# Reading an antibody interface on an SH3 domain-containing protein

The target is an SH3 domain-containing protein from Streptosporangiales; the binder is an antibody Fv with a heavy-chain and a light-chain variable domain. Residues are numbered sequentially along each chain.

Target sequence: MRLALNVRRFAVAAAAVTATAGLLPITATAAQAAPAGPVPASAHAAQRLDFRAPGIIIWSEPRKGSVRRGLGYPGQGFESDKVEKHAYYMCDNGLDTEWWYHGRNVGTGVTGWVPACNLTY

Starting binder, heavy-chain then light-chain: VH: EVQLQQSGPELVKPGASVKISCKTSGYNFTHYDLYWVKQSLGKSLEWIGGNDPYTGETTYKQFFKGKATLTVDKSSSTAYMELRSLTSEDSAVYYCAREGSGDTSTFAFWGQGTSVTVSS VL: DIVMTQSQKFMSTSVGDRVSVTCKSSQNIDGFLAWYQQKPGQSPKALIYSASYRFSGVPDHFTGSGSGTDFTLTISNVQSADLAEYFCQQWLDDPFTFGGGTKLEIK

Computed backbone of the complex, before any changes:
Amino acid sequence: MRLALNVRRFAVAAAAVTATAGLLPITATAAQAAPAGPVPASAHAAQRLDFRAPGIIIWSEPRKGSVRRGLGYPGQGFESDKVEKHAYYMCDNGLDTEWWYHGRNVGTGVTGWVPACNLTY
Amino acid sequence: EVQLQQSGPELVKPGASVKISCKTSGYNFTHYDLYWVKQSLGKSLEWIGGNDPYTGETTYKQFFKGKATLTVDKSSSTAYMELRSLTSEDSAVYYCAREGSGDTSTFAFWGQGTSVTVSS
Amino acid sequence: DIVMTQSQKFMSTSVGDRVSVTCKSSQNIDGFLAWYQQKPGQSPKALIYSASYRFSGVPDHFTGSGSGTDFTLTISNVQSADLAEYFCQQWLDDPFTFGGGTKLEIK
């Protein structure tokens, strides 16, 4: 069930970064992706997630190739108001998903869509 | 280790075509976009376009539509760029580059470059 | 297309100096900016992504700063190995575009 993330330090430095969304909150490391699909009852309340790696794109629409609205970095927080099934997205940590969180980067205020595999608890 | 190995230099006549290869290794080919970049002698870098090898989608800078054709071969983890109807304006070094993590459209890893010289 | 302008085409400096390479975009690109180094006879090498984050293995005397339209690559304690041309690049929207380059010469 849980996926191994690429062990890259991209968060601090370039493409040597190892690699990093829809399940119940766990105490495990930030290495685990956000659940694929809606978290049961909690998916519809405001939900605090975080960005798994530096430079995660916040998209205008829940699809790759829409307008880039802003970036997210670990520690900024992503407060989600909904999660929906939309276009297929392949994350660079080896995970894929059709599930997208809409929300706001708490640190910057930018709103938009982030695929579940680019978010962590 | 991520490596992008390009095919060797090309000396061609005006009107000809050339096909440049970019063989990748050290990562999962379908997880990252590949881009192509032109650098004419003593000039800046110019993005030509790219492939998403997972979806098969290709994007082009408008100027290069009709000039360049970008393809991928998943079985060999290789990207190709064909340049057609060559003129002296096409003489340049051409690079392939892999995008950065998190779908950043940065050029995180670069091939060694392929020199194309168009001479009459 | 988003135009990236590096107004300094050439800069000359000495080992140990601090230099700043500037880059200006024709519109707000937030933090969607990268910097590249190209040494003579070599392919470009990634230095900075997202305006201020160093790629892996990049020395800490390279510092990126700025947001919006005005960006700076600062090279502190310049070394002879820093002889290169430096390019900025925006990645907010396609076509992705580069600045014209700044050649840094070491006296």

All structures and all effects on binding given here come from a prediction model, not from laboratory measurement.

The site mixes several chemistries. Target strands offer Gly55, Ile56 and Ile57, Gly70 and Leu71, and Tyr89 to Asp92. Loops add Pro54, the basic Lys64 and Arg68, and the aromatic Tyr73 and Tyr88. In the starting model, heavy-chain Asp33 forms a salt bridge with target Lys64, and heavy-chain His31 rests on target Met90. Light-chain Phe32 covers target Arg68, Gly70 and Leu71.

## Variant 1

Q: Heavy-chain CDR-H2 receives two edits: asparagine in place of Asp52, which has no steady target contact, and arginine in place of Tyr54, which lies against target Tyr88. Does the pair help?

A: Yes, it comes out ahead in the prediction and becomes the best design so far. Arg54 still lies against Tyr88, Asn52 still contacts nothing steadily, and the pose moves. A positively charged arginine can interact well with an aromatic ring, which may contribute, but the two edits are not separated.

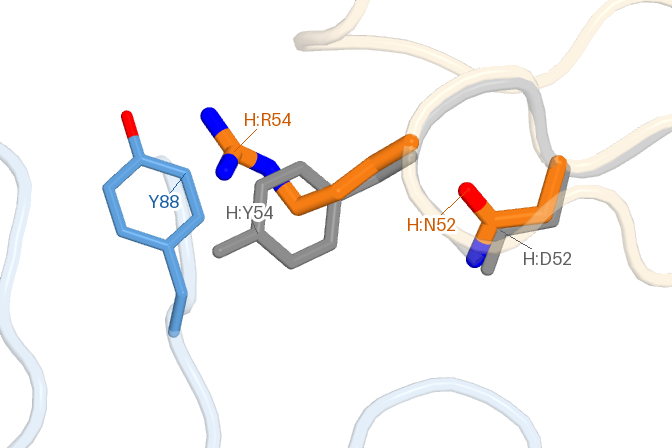
Heavy-chain arginine in place of Tyr54 and asparagine in place of Asp52, with the old side chains in gray, the new ones in orange and target Tyr88 in blue. The close-ups each come from a single predicted structure, whose polar contacts are dashed; the text goes by what most predictions agree on, which may be fewer bonds.

## Variant 2

Q: Lysine in place of heavy-chain Arg54 keeps the positive charge beside target Tyr88. Methionine in place of heavy-chain Ser105, in CDR-H3, replaces a residue hydrogen-bonded to target Arg68. What follows?

A: The variant is inferior by the score, so the best design so far stands. Lys54 still meets Tyr88, but Met105 has no steady target contact. Methionine's side chain cannot replace serine's polar hydroxyl, a plausible part of the cost, though lysine may share the blame.

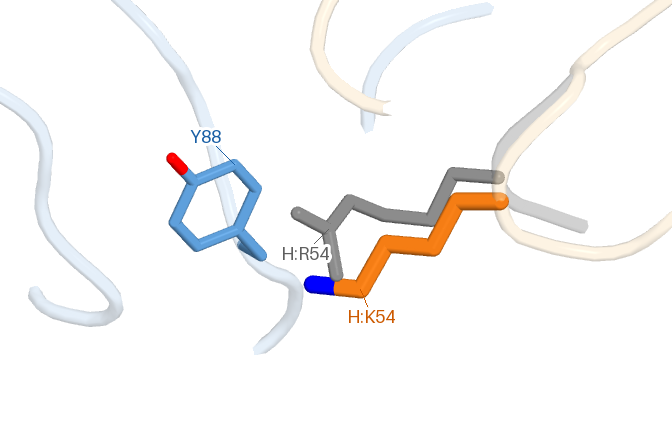
Heavy-chain lysine in place of Arg54, shown with target Tyr88.

## Variant 3

Q: Heavy-chain Gly102, in CDR-H3, makes only slight contact with target Tyr89 and Asp92. What does glutamate in place of Gly102 do?

A: It comes out behind in the prediction and is not carried forward. Glu102 makes only light contact with target Ile57 and Tyr89, and the pose moves. Adding a negative charge in the neighborhood of acidic Asp92 is probably unhelpful.

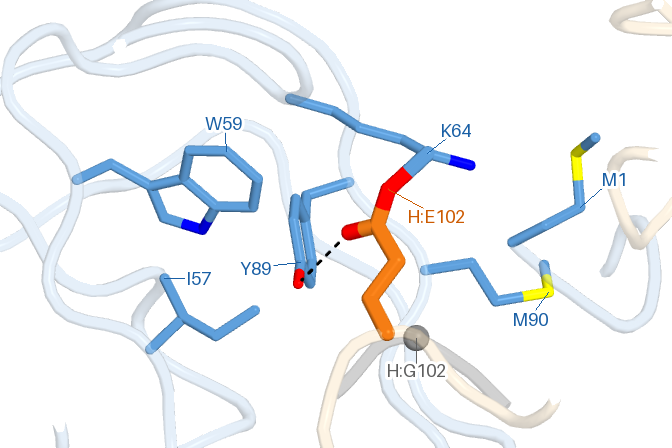
Heavy-chain glutamate in place of Gly102, with target Met1, Ile57, Trp59, Lys64, Tyr89 and Met90.

## Variant 4

Q: Now the charge beside target Tyr88 is reversed, with glutamate in place of heavy-chain Arg54. Is touching the ring enough?

A: Apparently not: by the score this edit is inferior, and Arg54 stays. Glu54 remains against Tyr88, so the contact itself survives. The likely difference is charge, since a negative group generally suits the face of an aromatic ring less well than a positive one.

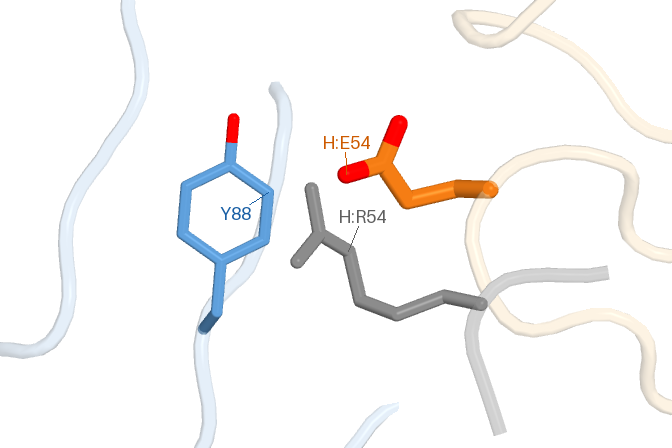
Heavy-chain glutamate in place of Arg54, beside target Tyr88.

## Variant 5

Q: Two CDR-H3 glycines change together: alanine in place of heavy-chain Gly100, which has no steady target contact, and proline in place of heavy-chain Gly102, which lightly meets target Tyr89 and Asp92. What is the result?

A: The pair is superior by the score and becomes the best design so far. Pro102 now rests on target Met90 and Asp92, and its backbone hydrogen-bonds to Tyr89. Nearby, the side chain of heavy-chain Asp103 hydrogen-bonds to the backbone of Asp92. Proline's nonpolar, rigid ring may help hold this arrangement, but Ala100, still without contact, cannot be ruled out as a contributor.

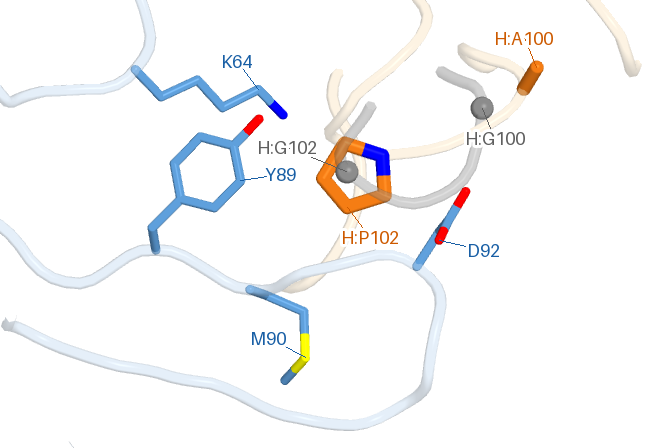
Heavy-chain proline in place of Gly102 and alanine in place of Gly100, with target Lys64, Tyr89, Met90 and Asp92.

## Variant 6

Q: Light-chain Ser50, in CDR-L2, lightly meets target Gly55, Leu71 and Tyr73. Does lysine in place of Ser50 find something better?

A: The prediction puts it about level, so the best design so far is unchanged. The Lys50 side chain hydrogen-bonds to the backbone of Gly55 and lies against that residue. As the pose moves, light-chain Phe32 gains Ile57, while light-chain Tyr53 loses Tyr73 and heavy-chain Pro102 loses Asp92. Gains and losses may roughly cancel.

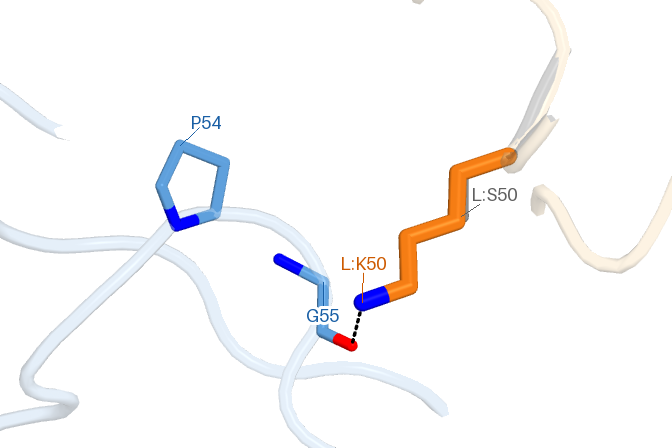
Light-chain lysine in place of Ser50, with target Pro54 and Gly55.

## Variant 7

Q: One edit is phenylalanine in place of heavy-chain Glu99, the CDR-H3 partner of target Lys64 in a salt bridge. The other is arginine in place of light-chain Tyr53, which lies on target Pro54 and Tyr73. Can the interface absorb both?

A: It comes out far behind in the prediction, and neither edit is kept. The model no longer places the complex reliably, so new contacts cannot be read. Losing tyrosine's aromatic surface beside Pro54 and Tyr73 may matter, but the edits are not separated.

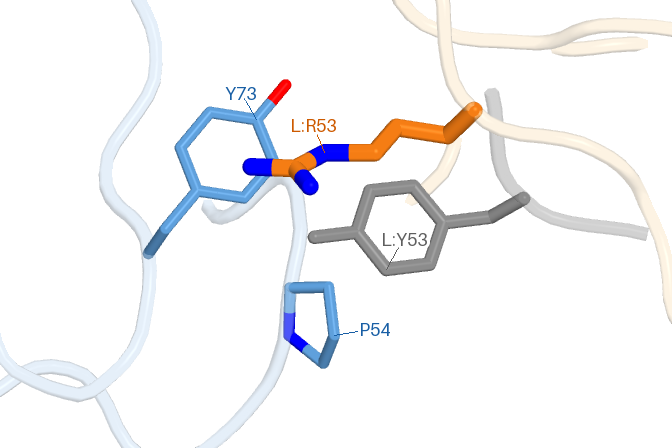
Light-chain arginine in place of Tyr53, with target Pro54 and Tyr73.

## Variant 8

Q: Heavy-chain Asp103 is busy. It forms a salt bridge with target Arg52, hydrogen-bonds to Tyr89, Asn118 and the backbone of Asp92, and lies against Tyr89. It also sits close to the like-charged Asp92. What happens with asparagine in place of Asp103?

A: The edit is superior by the score and is carried forward in the best design so far. Asn103 rests on target Ile56 instead, and the listed polar contacts are gone. Relief from repulsion with Asp92 is a reasonable inference, since asparagine is similar in size but uncharged.

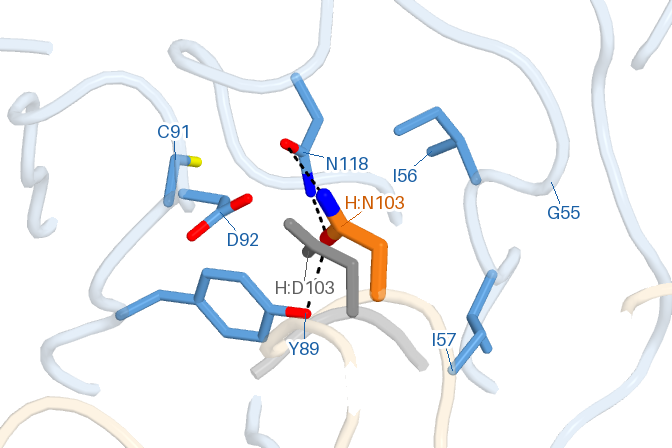
Heavy-chain asparagine in place of Asp103, with target Gly55, Ile56, Ile57, Tyr89, Cys91, Asp92 and Asn118.

## Variant 9

Q: Methionine goes in place of heavy-chain Arg54, which lies on target Tyr88, and phenylalanine in place of heavy-chain Asn103, which rests on target Ile56. Does more nonpolar surface pay?

A: Not here: the variant is far inferior by the score and is dropped. Met54 keeps Tyr88, and Phe103 spreads over Ala53, Gly55 and Ile56, yet heavy-chain Pro102 loses Tyr89 as the pose moves. Phenylalanine's bulk may disturb the neighboring loop, though Met54 could also contribute.

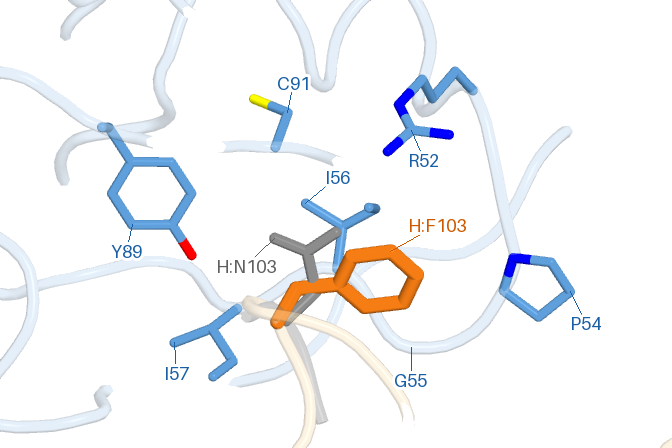
Heavy-chain phenylalanine in place of Asn103, with target Arg52, Pro54, Gly55, Ile56, Ile57, Tyr89 and Cys91.

## Variant 10

Q: Tyrosine goes in place of heavy-chain Thr104, which lightly meets target Gly55, and also in place of light-chain Trp91, in CDR-L3, which covers target Ile57. Which way does the balance tip?

A: Neither way: the prediction shows practically no change, and the best design so far stays. The Tyr104 side chain hydrogen-bonds to the backbone of Pro54 and lies on Gly55. Tyr91 gives up Ile57 for a light touch on Arg68. A gain on one chain may offset a loss on the other.

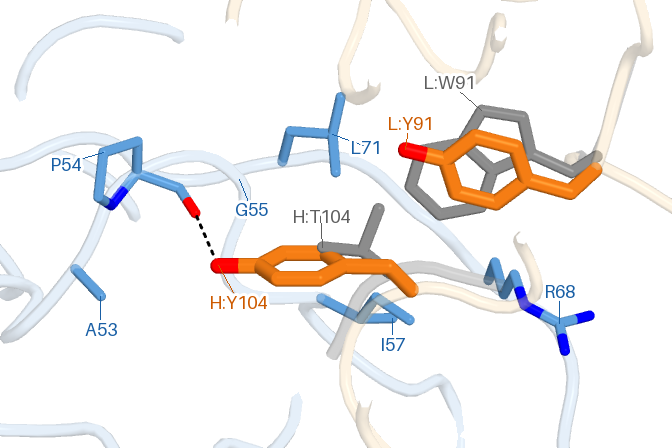
Heavy-chain tyrosine in place of Thr104 and light-chain tyrosine in place of Trp91, with target Ala53, Pro54, Gly55, Ile57, Arg68 and Leu71.

## Variant 11

Q: Arginine replaces light-chain Tyr53, which lies on target Pro54 and Tyr73. Tyrosine replaces light-chain Phe96, which covers target Arg68. Do new polar groups compensate?

A: They do not; the variant comes out far behind in the prediction and is set aside. Arg53 keeps Pro54 but loses Tyr73. Tyr96 gains a hydrogen bond to Arg68, and light-chain Trp91 also engages Arg68. The lost aromatic contact with Tyr73 is a likely factor, but Tyr96 may share responsibility.

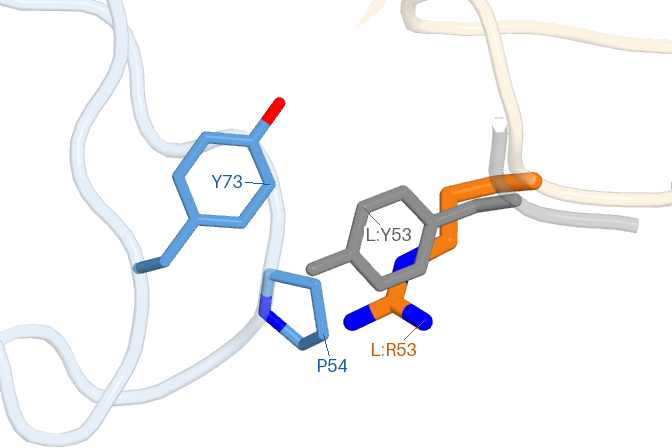
Light-chain arginine in place of Tyr53, with target Pro54 and Tyr73.

## Variant 12

Q: Glutamine goes in place of heavy-chain Glu99, which has a salt bridge with target Lys64. Methionine goes in place of heavy-chain Phe107, which has no steady target contact. Is giving up the salt bridge costly?

A: Surprisingly, the pair is superior by the score and becomes the best design so far. Gln99 only grazes Lys64, Met107 contacts nothing steadily, and heavy-chain Pro102 loses Tyr89. These contacts do not explain the gain, nor show which edit brings it.

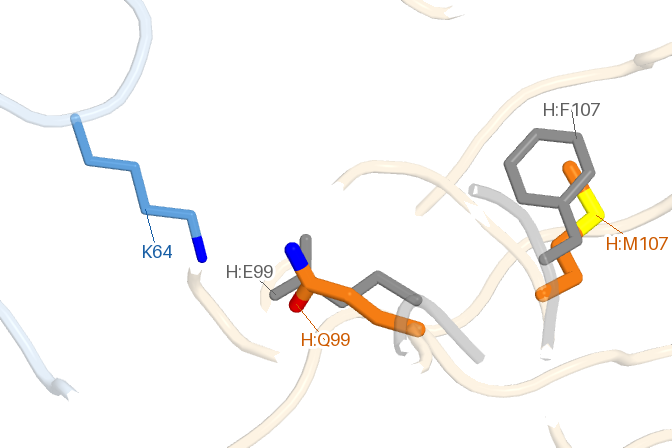
Heavy-chain glutamine in place of Glu99 and methionine in place of Phe107, with target Lys64.

## Variant 13

Q: Tyrosine goes in place of heavy-chain Arg54, restoring the starting residue against target Tyr88. Does ring against ring do as well?

A: It comes out behind in the prediction, so Arg54 remains. Tyr54 still lies on Tyr88. With no other edit involved, the comparison favors arginine here, perhaps because its positive charge suits the aromatic ring.

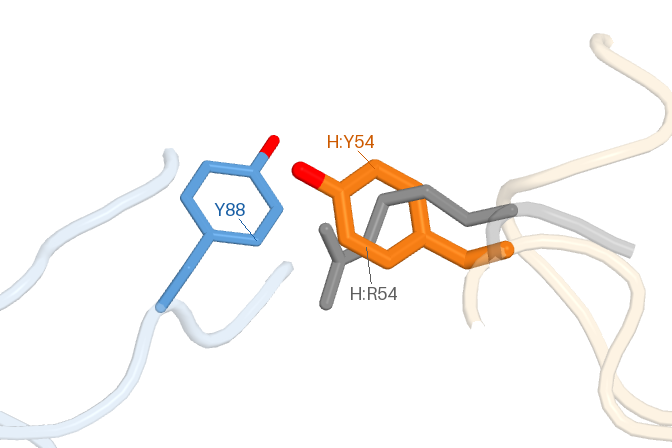
Heavy-chain tyrosine in place of Arg54, with target Tyr88.

## Variant 14

Q: Heavy-chain Pro102 rests on target Met90 and Cys91. Could arginine in place of Pro102 reach more?

A: It does reach more, yet it is far inferior by the score and is rejected. The Arg102 backbone hydrogen-bonds to Tyr89 and Asp92, its side chain hydrogen-bonds to the backbone of Met90, and it lies against Met90, Cys91 and Asp92. The pose moves, but the contacts alone do not account for the drop.

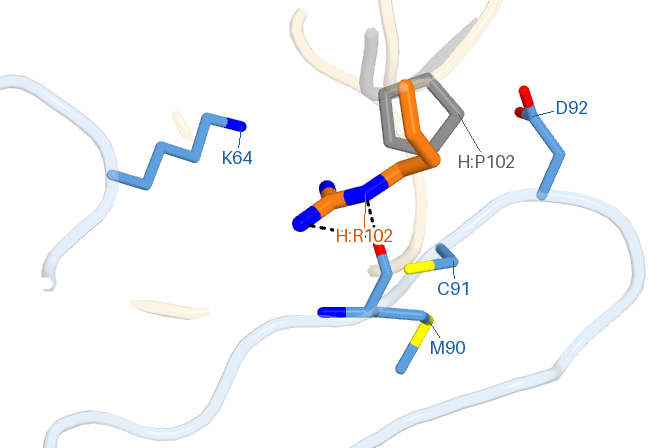
Heavy-chain arginine in place of Pro102, with target Lys64, Met90, Cys91 and Asp92.

## Variant 15

Q: Glycine goes in place of heavy-chain Pro102, which rests on target Met90 and Cys91. Proline goes in place of heavy-chain Asn103, which lies on Ile56 and hydrogen-bonds to Asn118. Can the proline simply move along one position?

A: The prediction places this variant far behind, and the best design so far holds. Gly102 only brushes Cys91 and Asp92; Pro103 covers Gly55 and Ile56 but loses the bond to Asn118. Heavy-chain Gln99 gains a hydrogen bond to Lys64. Proline's side chain has no polar group to replace asparagine's, a probable part of the loss.

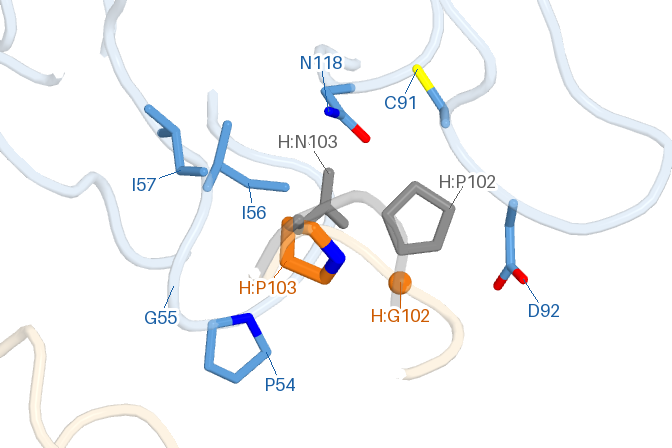
Heavy-chain proline in place of Asn103 and glycine in place of Pro102, with target Pro54, Gly55, Ile56, Ile57, Cys91, Asp92 and Asn118.

## Variant 16

Q: Valine goes in place of heavy-chain Arg54, which lies on target Tyr88, and glycine in place of heavy-chain Ser105, which hydrogen-bonds to target Arg68. What survives?

A: Neither contact does, and the variant is inferior by the score, so it is not adopted. The pose moves, and heavy-chain Asp33 also loses its salt bridge with Lys64. Valine is shorter and uncharged, and glycine has no side chain to bond with, so both edits may contribute.

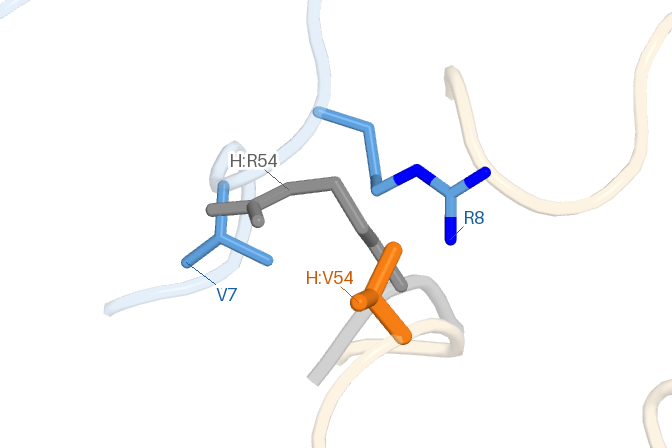
Heavy-chain valine in place of Arg54, with target Val7 and Arg8.

## The best design

The overall best is the design reached at Variant 12. It carries heavy-chain Asn52, Arg54, Gln99, Ala100, Pro102, Asn103 and Met107, with the light-chain unchanged, and is far superior to the starting binder by the score.

Best binder, heavy-chain then light-chain: VH: EVQLQQSGPELVKPGASVKISCKTSGYNFTHYDLYWVKQSLGKSLEWIGGNNPRTGETTYKQFFKGKATLTVDKSSSTAYMELRSLTSEDSAVYYCARQASPNTSTMAFWGQGTSVTVSS VL: DIVMTQSQKFMSTSVGDRVSVTCKSSQNIDGFLAWYQQKPGQSPKALIYSASYRFSGVPDHFTGSGSGTDFTLTISNVQSADLAEYFCQQWLDDPFTFGGGTKLEIK

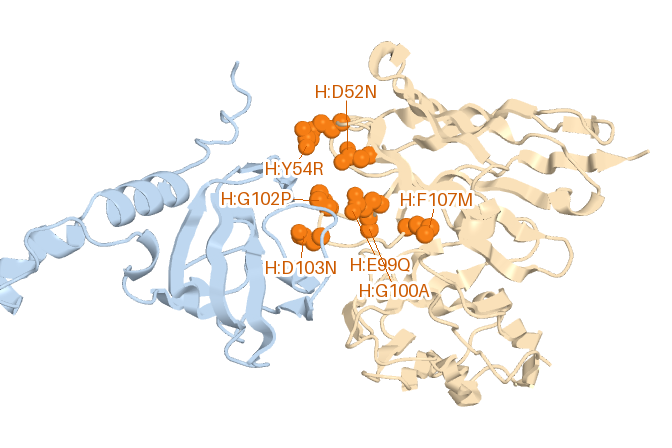
The whole final complex, with the target in pale blue, the binder in pale orange and the side chains that differ from the start as orange spheres.

## What this target wants from a binder

The clearest preference is at heavy-chain position 54, beside target Tyr88. The predictions favor arginine over glutamate and tyrosine, each tested alone; lysine, methionine and valine also fall behind, but alongside other edits.

At heavy-chain 102, they favor compact, nonpolar proline near target Met90 and Cys91. Arginine fails there on its own despite its extra contacts, and glutamate does worse than the original glycine. At heavy-chain 103, uncharged asparagine is preferred to aspartate near target Asp92; phenylalanine and proline look poor, though neither is tested alone.

Other lessons are less certain. Serine at heavy-chain 105 can hydrogen-bond to target Arg68, and both variants lacking it fall behind. Tyrosine at light-chain 53 suits target Pro54 and Tyr73, and both variants with arginine there do badly. Each of these comparisons includes a second edit. Glutamine at heavy-chain 99 is acceptable alongside Met107, so a salt bridge with target Lys64 from that position seems dispensable. Heavy-chain Asp33 still supplies one in the final model, and light-chain Phe32 still covers target Arg68, Gly70 and Leu71, but neither is tested by an edit.

What the predictions advise against is adding negative charge at heavy-chain 54 or 102, bulk at heavy-chain 103, or contacts for their own sake: several variants touch more of the target and still fall behind.